Side-chain swaps in a nanobody against a DUF4404 family protein

The target was a DUF4404 family protein from Candidatus Methylospira mobilis.

Target sequence: MMEKIMSKSEISRALDALRQEIDQIENSAHDDKQRLLALLDTIEDSQEERTEAEAPHALLSEVSEALTEFEVKHPSITGILNDILVILGNSGI

Starting nanobody, numbered sequentially along the chain: QVQLQESGGGLVQAGGSLRLSCAASGHTSSLRATGWFRQAPGKEREFVGAISSSGRATSYADSVKDRFTISRDNAKNTVYLEMNNLKPEDTAVYYCAARKRTFLLFYDEDGYDYWGQGTQVTVSS

Predicted structure:
Amino acid sequence: MMEKIMSKSEISRALDALRQEIDQIENSAHDDKQRLLALLDTIEDSQEERTEAEAPHALLSEVSEALTEFEVKHPSITGILNDILVILGNSGI
Amino acid sequence: QVQLQESGGGLVQAGGSLRLSCAASGHTSSLRATGWFRQAPGKEREFVGAISSSGRATSYADSVKDRFTISRDNAKNTVYLEMNNLKPEDTAVYYCAARKRTFLLFYDEDGYDYWGQGTQVTVSS
């Protein structure tokens, strides 16, 4: 119970930080911003409704892909994505 | 397996409106986005717009963004394309497509895993 409560609090803070960073992406990088918002939205959705699929493997693969792709372009985001990857991995993989 | 079925196509006068539906069945919980594409005779298929499974992320082609709206009804597993102020150049077969991945550009048709059969929209002058 404590571990699950801490994981949910940790993921919420990480998702809030991610949203703040995505909001700061310039409109000239609209495609990057759009893909990241869609990914954020999917992660948030998985945390609110899913009971048995807390972090499906496909979602973790997508987070990892985003981390790799944006390591150079959006370095402030990659740290947050890595935190999310670890939190989601610990919660159900 | 996911099956997609478009409906709502037809003949409409320029300036008119039409609503297309894309009904999904099968393993719909695996879907992360649904998009609309269209193909006019003799042209390549082009992106129209897309919506994420939550409904919060949307994208539209520049040619339609002020006239078309995509929405979804998760209870019915249905995505809608509301087309307003239709023009003859909107005449095409409209396809819905769905995908299992979120982290792809919405307009990249190669990223869509499932496709409907298409529904004809004809806009007369």
């Amino acid at each position: 119970m404590m571990e699950k409560i801490m994981s949910k609090s940790e993921i919420s803070r990480a998702l809030d930080a991610l949203r703040q960073e995505i909001d700061q992406i310039e409109n000239s990088a609209h495609d990057d911003k759009q893909r990241l918002l869609a990914l954020l939205d999917t992660i948030e959705d998985s945390q609110e409704e899913r009971t048995e699929a807390e972090a499906p493997h496909a979602l973790l693969s997508e987070v990892s892909e985003a981390l790799t792709e944006f390591e150079v372009k959006h370095p402030s985001i990659t740290g947050i994505l890595n935190d999310i990857l670890v939190i989601l991995g610990n919660s159900g993989i | 397996q996911v099956q997609l079925q478009e409906s709502g196509g037809g003949l409409v006068q320029a300036g008119g409106s039409l609503r297309l539906s894309c009904a999904a069945s099968g393993h719909t919980s695996s879907l992360r986005a649904t998009g609309w594409f269209r193909q006019a005779p003799g042209k390549e298929r082009e992106f129209v717009g897309a919506i994420s499974s939550s409904g919060r992320a949307t994208s539209y082609a520049d040619s339609v963004k002020d006239r078309f709206t995509i929405s979804r009804d998760n209870a019915k597993n249905t995505v809608y394309l509301e087309m307003n102020n239709l023009k003859p150049e909107d005449t095409a077969v409209y396809y819905c497509a769905a995908r299992k991945r979120t982290f792809l550009l919405f307009y990249d048709e190669d990223g869509y895993d499932y496709w409907g059969q298409g529904t004809q929209v004809t806009v007369s002058s």

All structures and binding effects here were computed rather than measured, so they may be mistaken.

The first variant, L105M/F106G, was predicted to be very damaging relative to the starting design. In the binder's CDR3 loop, Leu105 had rested against the target's Asp31 and Arg35, and Phe106 against its Gln34. After the swaps, the model could not place the nanobody reliably. Glycine removes the ring and loosens the backbone, which made it a plausible culprit, but the two effects could not be separated.

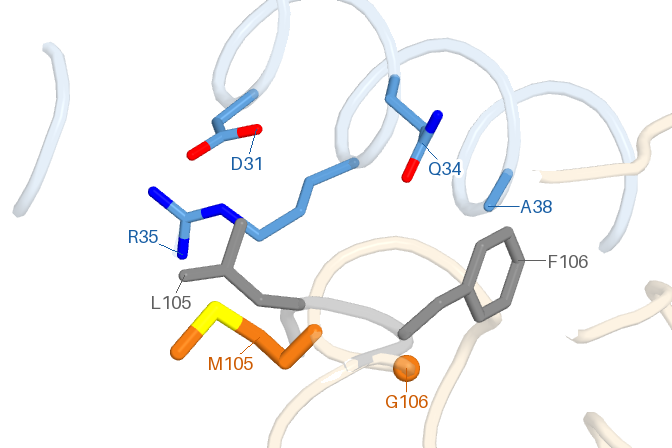
L105M/F106G laid onto the earlier pose near target Asp31, Gln34 and Arg35, with old side chains in gray, new ones in orange and target residues in blue. The close-ups each come from a single predicted structure, whose polar contacts are dashed; the text goes by what most predictions agree on, which may be fewer bonds.

F103W, also made from the starting design, lowered predicted affinity. The binder's Phe103 had sat among the target's Arg35, Leu39, Glu62, Glu65, Ala66 and Phe70, with its backbone hydrogen-bonded to Glu62. Tryptophan kept the aromatic character and added bulk, but no dependable complex emerged to show how the larger ring sat in this background.

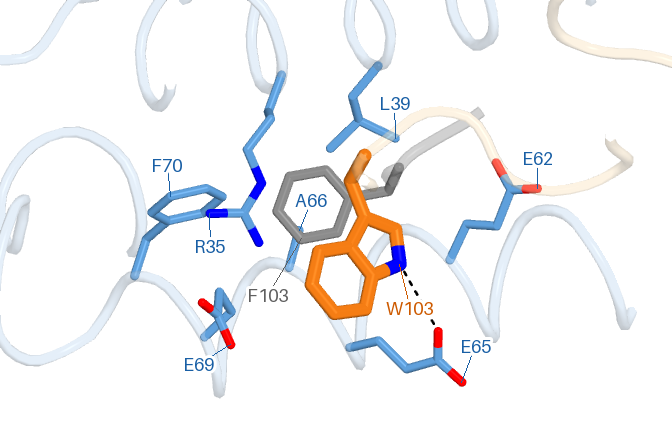
F103W among target Arg35, Leu39, Glu62, Glu65, Ala66, Glu69 and Phe70.

F106L was computed to be strongly unfavorable. The binder's Phe106 had lain against target Gln34, and with leucine the binding geometry became uncertain. Both leucine here and glycine in the earlier pair fared badly, which suggested that the broad, flat ring supplied something that hydrophobicity alone did not.

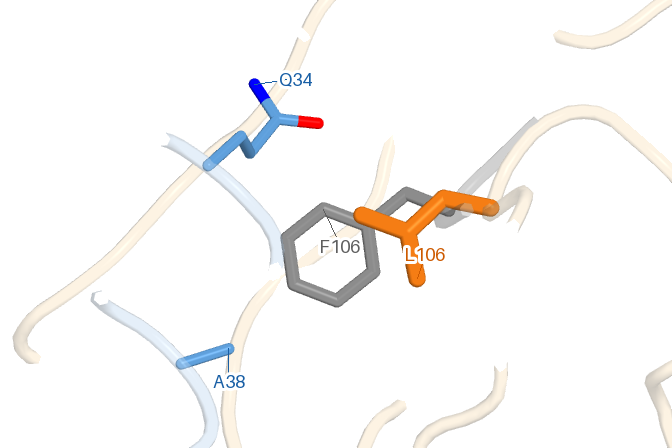
F106L superimposed on the earlier pose, beside target Gln34 and Ala38.

L104Y was predicted to weaken binding. The binder's Leu104 had only grazed target Arg35, and the tyrosine variant had no trustworthy placement. So slight an original contact did little to explain the loss.

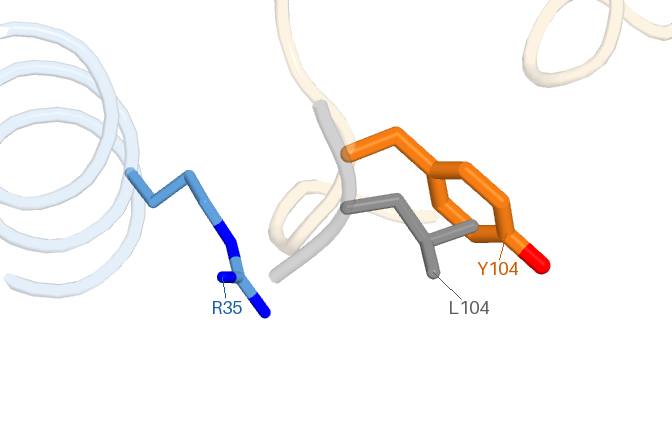
L104Y next to target Arg35.

With L104F, predicted affinity was lower than for the running best. The faint contact between binder Leu104 and target Arg35 again gave way to an unsettled complex. Since phenylalanine lacks tyrosine's hydroxyl, that polar group was unlikely to have been the whole problem at this position.

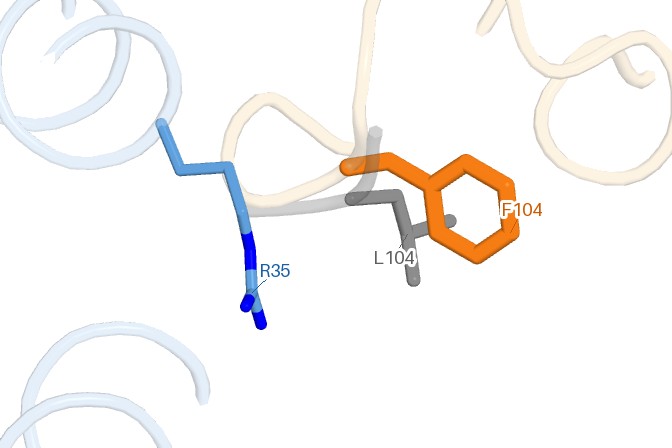
L104F shown with target Arg35.

T102P was predicted to weaken binding greatly. The binder's Thr102 had nestled against target Ala38, Leu39 and Thr42, hydrogen-bonding to Thr42 and, through its backbone, to Glu62. The proline variant yielded no reliable geometry. Proline has no backbone NH to donate and restricts loop shape, so it may have broken the link to Glu62 or bent CDR3 away from the target.

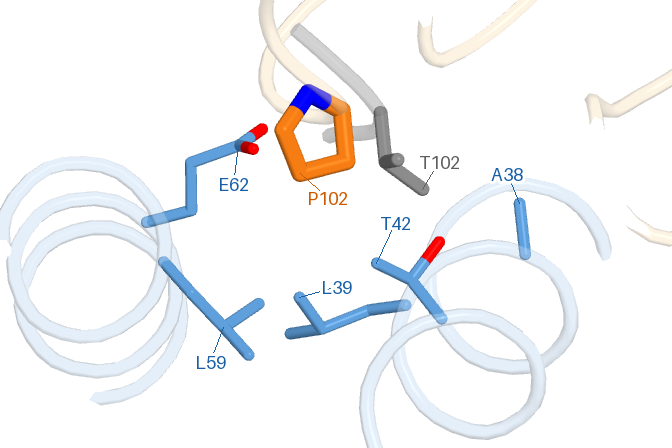
T102P overlaid on the earlier pose, with target Ala38, Leu39, Thr42 and Glu62.

R32A, in CDR1, was computed to be highly unfavorable. The binder's Arg32 had made only glancing contact with target Thr42, and the alanine variant could not be positioned with confidence. That contact did not account for the size of the drop. The arginine might have supported neighboring loops or supplied useful positive charge near an acidic surface.

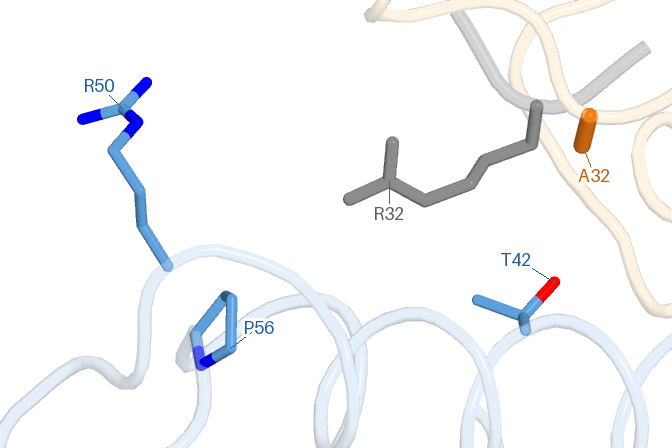
R32A with target Thr42, Arg50 and Pro56.

The double swap R101L/T102V was predicted to be damaging. The binder's Arg101 had formed salt bridges with target Glu62 and Glu65, while Thr102 had hydrogen-bonded to target Thr42. Leucine carries no charge, and valine has threonine's shape without its hydroxyl, so neither could make those side-chain interactions. The new arrangement was uncertain, and the cost could not be assigned to either swap.

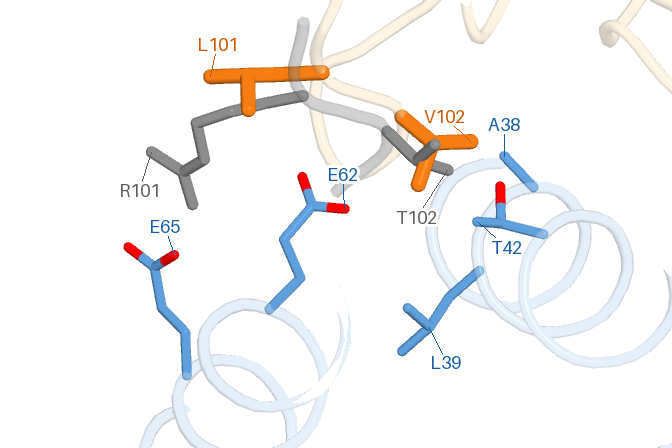
R101L/T102V near target Ala38, Leu39, Thr42, Glu62 and Glu65.

L104E gave lower predicted affinity. In principle, a glutamate could have paired with target Arg35, which the binder's leucine had brushed, but no convincing complex supported that idea. The swap also brought negative charge toward a target already rich in it.

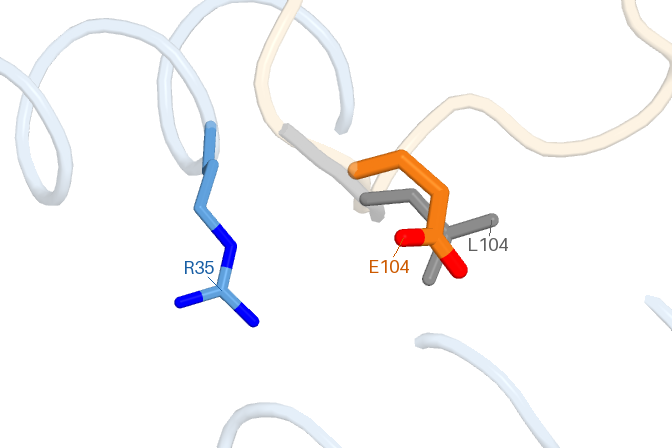
L104E alongside target Arg35.

L104I was computed to be unfavorable. Even this isomer of leucine left the docking unclear, although the original contact with target Arg35 had been marginal. With aromatic, acidic and beta-branched replacements all losing ground, a reasonable inference was that Leu104 helped shape the binder's own loop. The starting design remained the running best.

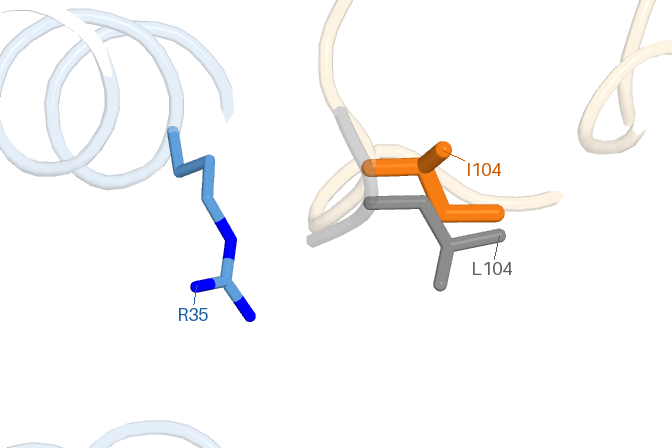
L104I and the target's Arg35.

A57V/F103W was predicted to be advantageous and became the running best. In CDR2, the binder's Ala57 had made no steady target contact, whereas Val57 reached target Asp41. Trp103 occupied much the same site as phenylalanine, extended to target Glu69, and made its backbone hydrogen bond to Arg35 in place of Glu62.

Elsewhere, binder Arg32 settled against target Thr42 and formed a salt bridge with Glu62, a partner that binder Arg101 lost, and binder Arg56 gained a bridge to target Glu48. Because F103W alone had been unfavorable, Val57 evidently helped when tryptophan was present, perhaps by seating CDR2 more snugly. A57V was never tried alone, so the tryptophan's own contribution stayed unknown.

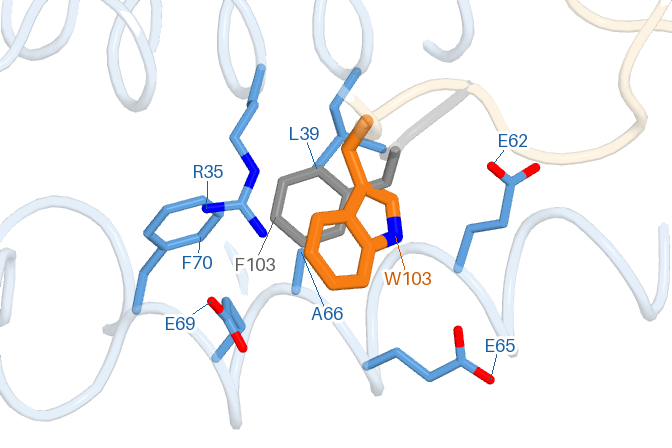
The F103W swap of A57V/F103W, surrounded by target Arg35, Leu39, Glu62, Glu65, Ala66, Glu69 and Phe70.

On that new background, R101L was predicted to weaken binding. The binder's Arg101 had still held a salt bridge to target Glu65, which leucine could not form, and the variant had no well-defined binding mode. Made without a partner swap, this change pointed to a role for the arginine itself, probably through its charge.

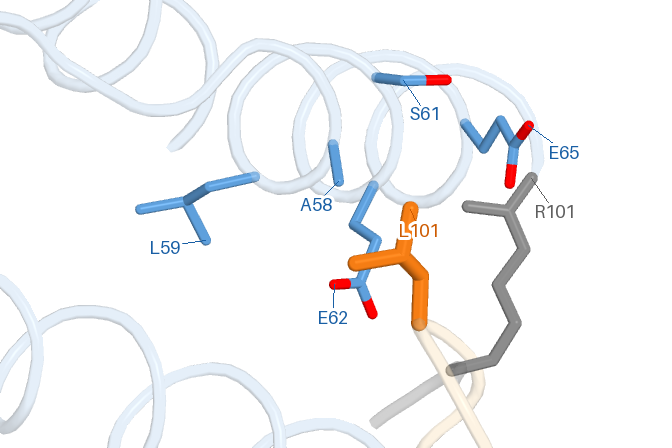
R101L placed on the earlier pose, near target Leu59, Ser61, Glu62 and Glu65.

Predicted affinity fell with S54I. The binder's Ser54 had hydrogen-bonded to target Asp41 and touched Asp45, while isoleucine touched both without the hydrogen bond. Nearby, binder Arg56 switched from target Glu48 to Glu44 and approached the like-charged Arg19, and binder Val57 moved from target Asp41 to Leu37. Binder Thr102 also lost a hydrogen bond to the backbone of target Ala38. A bulky nonpolar group seemed a poor match for two carboxylates.

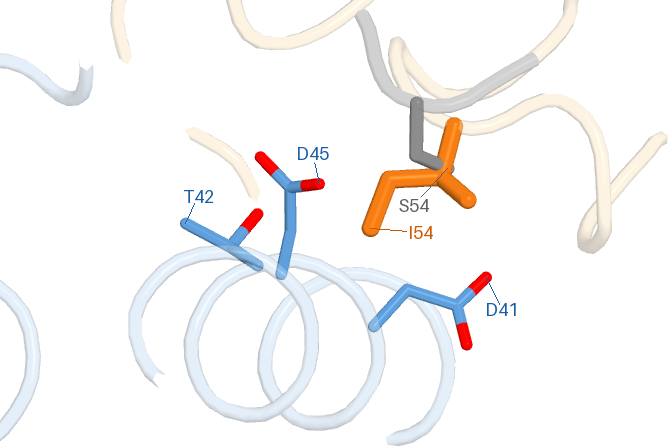
S54I beside target Asp41, Thr42 and Asp45.

R101N was predicted to be damaging. Asparagine is polar, but it is short and neutral and could not reproduce the salt bridge from binder Arg101 to target Glu65. No credible placement was found. Taken with the leucine result, this suggested that the position needed charge, reach or both.

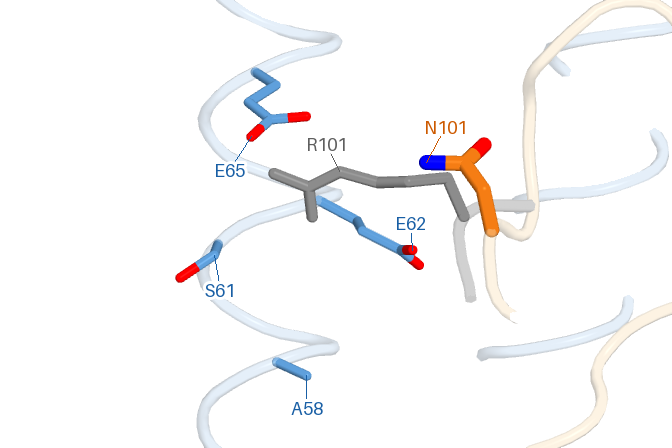
R101N with target Ala58, Ser61, Glu62 and Glu65.

S52T was predicted to strengthen binding and joined A57V/F103W in the running best. The binder's Thr52 preserved the hydrogen bond that serine had made to target Asp41, and binder Phe106 gained contact with target Ala38. Threonine keeps the hydroxyl and adds a methyl group, so it may have tightened the local fit without depriving the aspartate of a partner.

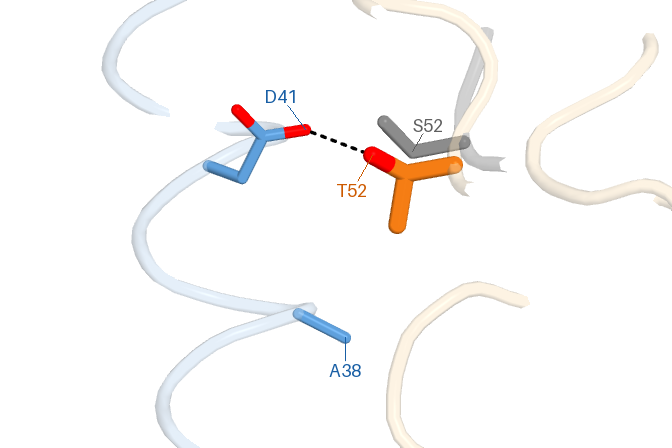
S52T next to target Ala38 and Asp41.

For R56A/W103A, predicted affinity was far lower. The binder's Arg56 had formed salt bridges with target Asp41, Asp45 and Glu48, and Trp103 had spanned the target's helices, from Arg35 and Leu39 across to Ala66 and Phe70. With both cut back to a methyl group, the model found no secure fit. The pair probably removed anchors from both CDR2 and CDR3, although the share of each was unresolved.

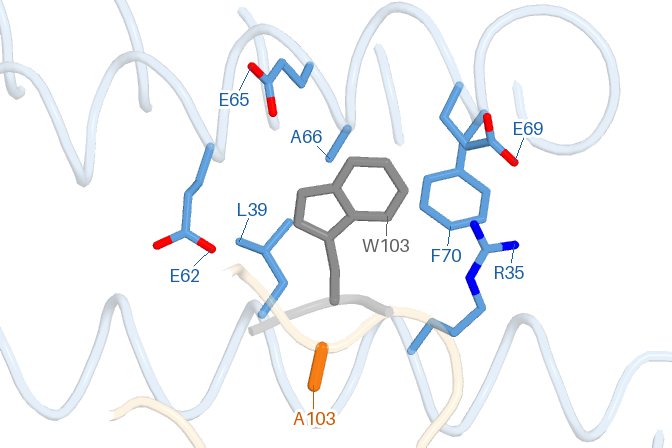
The W103A swap of R56A/W103A laid over the earlier pose, with target Arg35, Leu39, Glu62, Ala66 and Phe70.

T52K/R56K was computed to be very unfavorable. Binder Thr52 and Arg56 had both engaged target Asp41, with the arginine also reaching Asp45 and Glu48, and the lysine variant could not be docked dependably. More positive charge was thus not enough for this acidic patch. Lysine may have been too long at position 52, or a poor substitute at 56 for arginine's flat group, which can bond in several directions.

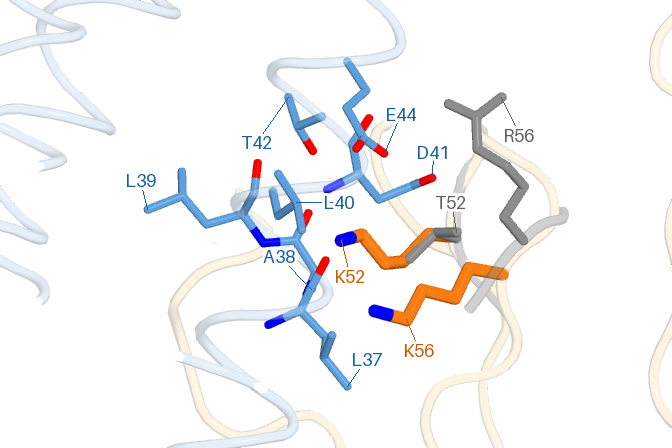
T52K/R56K mapped onto the earlier pose, near target Leu37, Ala38, Asp41 and Glu44.

Y107V was predicted to be severely damaging. The binder's Tyr107 had both leaned on and hydrogen-bonded to target Asp31, whereas valine made no lasting contact with the target. Binder Phe106 picked up target Gln34, but binder Trp103 lost a hydrogen bond to the backbone of target Glu62. Valine most likely lacked the length and the hydroxyl needed to hold this end of the site.

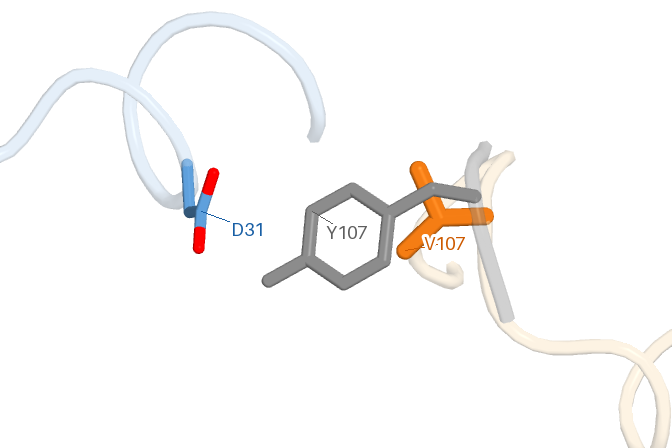
Y107V shown with target Asp31.

T102I gave much higher predicted affinity and was carried forward. The binder's Thr102 had hydrogen-bonded to target Thr42 and to the backbone of Ala38. Isoleucine gave up those bonds, but fitted against Ala38, Leu39 and Thr42 and kept the backbone hydrogen bond to Glu62. Next door, binder Trp103 reached target Leu36 and bonded through its own backbone to Glu62, in place of its earlier hydrogen bonds to Arg35 and the Glu62 backbone. Binder Arg101 came against Glu62 as binder Arg32 lost its salt bridge there.

The likely explanation was that this largely nonpolar patch rewarded a larger hydrophobic side chain more than a hydroxyl, provided the backbone could still donate a hydrogen bond, as proline's could not. The earlier valine result did not contradict this, since valine is smaller and had come with R101L, which was unfavorable when tried alone.

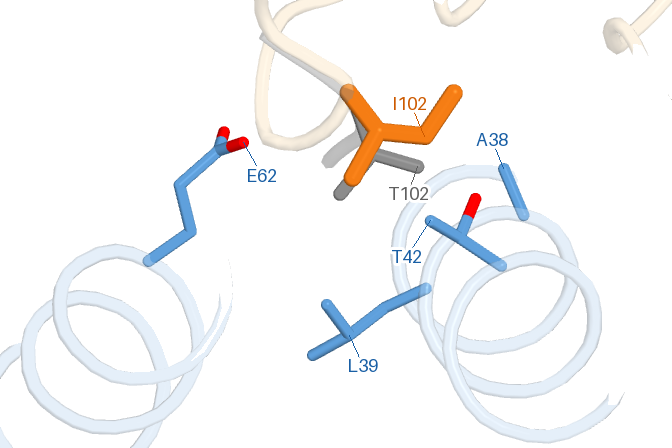
T102I among target Ala38, Leu39, Thr42 and Glu62.

The best design overall carried S52T/A57V/T102I/F103W. It had a confidently modelled interface and was predicted to bind far better than the starting nanobody.

Final sequence: QVQLQESGGGLVQAGGSLRLSCAASGHTSSLRATGWFRQAPGKEREFVGAITSSGRVTSYADSVKDRFTISRDNAKNTVYLEMNNLKPEDTAVYYCAARKRIWLLFYDEDGYDYWGQGTQVTVSS

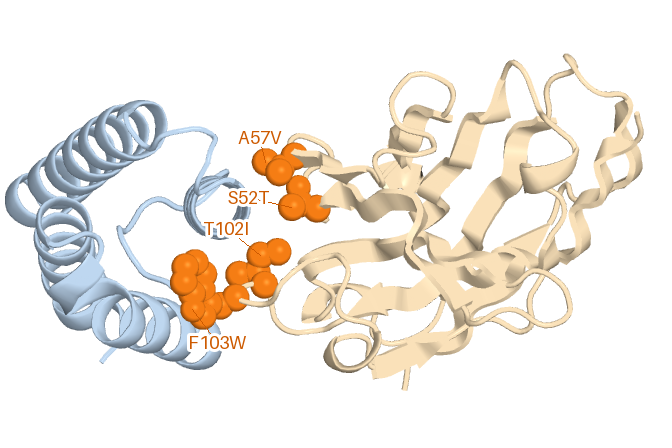
The whole final complex, with the target in pale blue, the binder in pale orange and the side chains of S52T/A57V/T102I/F103W as orange spheres.

For this target, the predictions favored a binder with a hydrophobic center flanked by well-placed polar and positive groups. In CDR3, that meant isoleucine at 102 against target Ala38, Leu39 and Thr42, and a large aromatic at 103 reaching Leu36, Ala66 and Phe70, with both backbones free to bond to Glu62. Tryptophan at 103 was favored only in designs that also had valine at 57. In CDR2, the target's Asp41 was best served by small hydroxyl side chains, threonine at 52 and serine at 54, with binder Val57 alongside. Arginines suited the acidic flanks, with binder Arg56 facing target Asp41, Asp45 and Glu48, and binder Arg101 facing target Glu62 and Glu65.

The predictions also favored keeping the binder's Phe106 ring and the Tyr107 link to target Asp31, along with binder Arg32 and Leu104, which mattered more than their sparse starting contacts suggested. They argued against proline at 102, a bulky nonpolar residue at 54, neutral replacements at 101, lysines at 52 and 56 together, and smaller side chains in place of the CDR3 aromatics.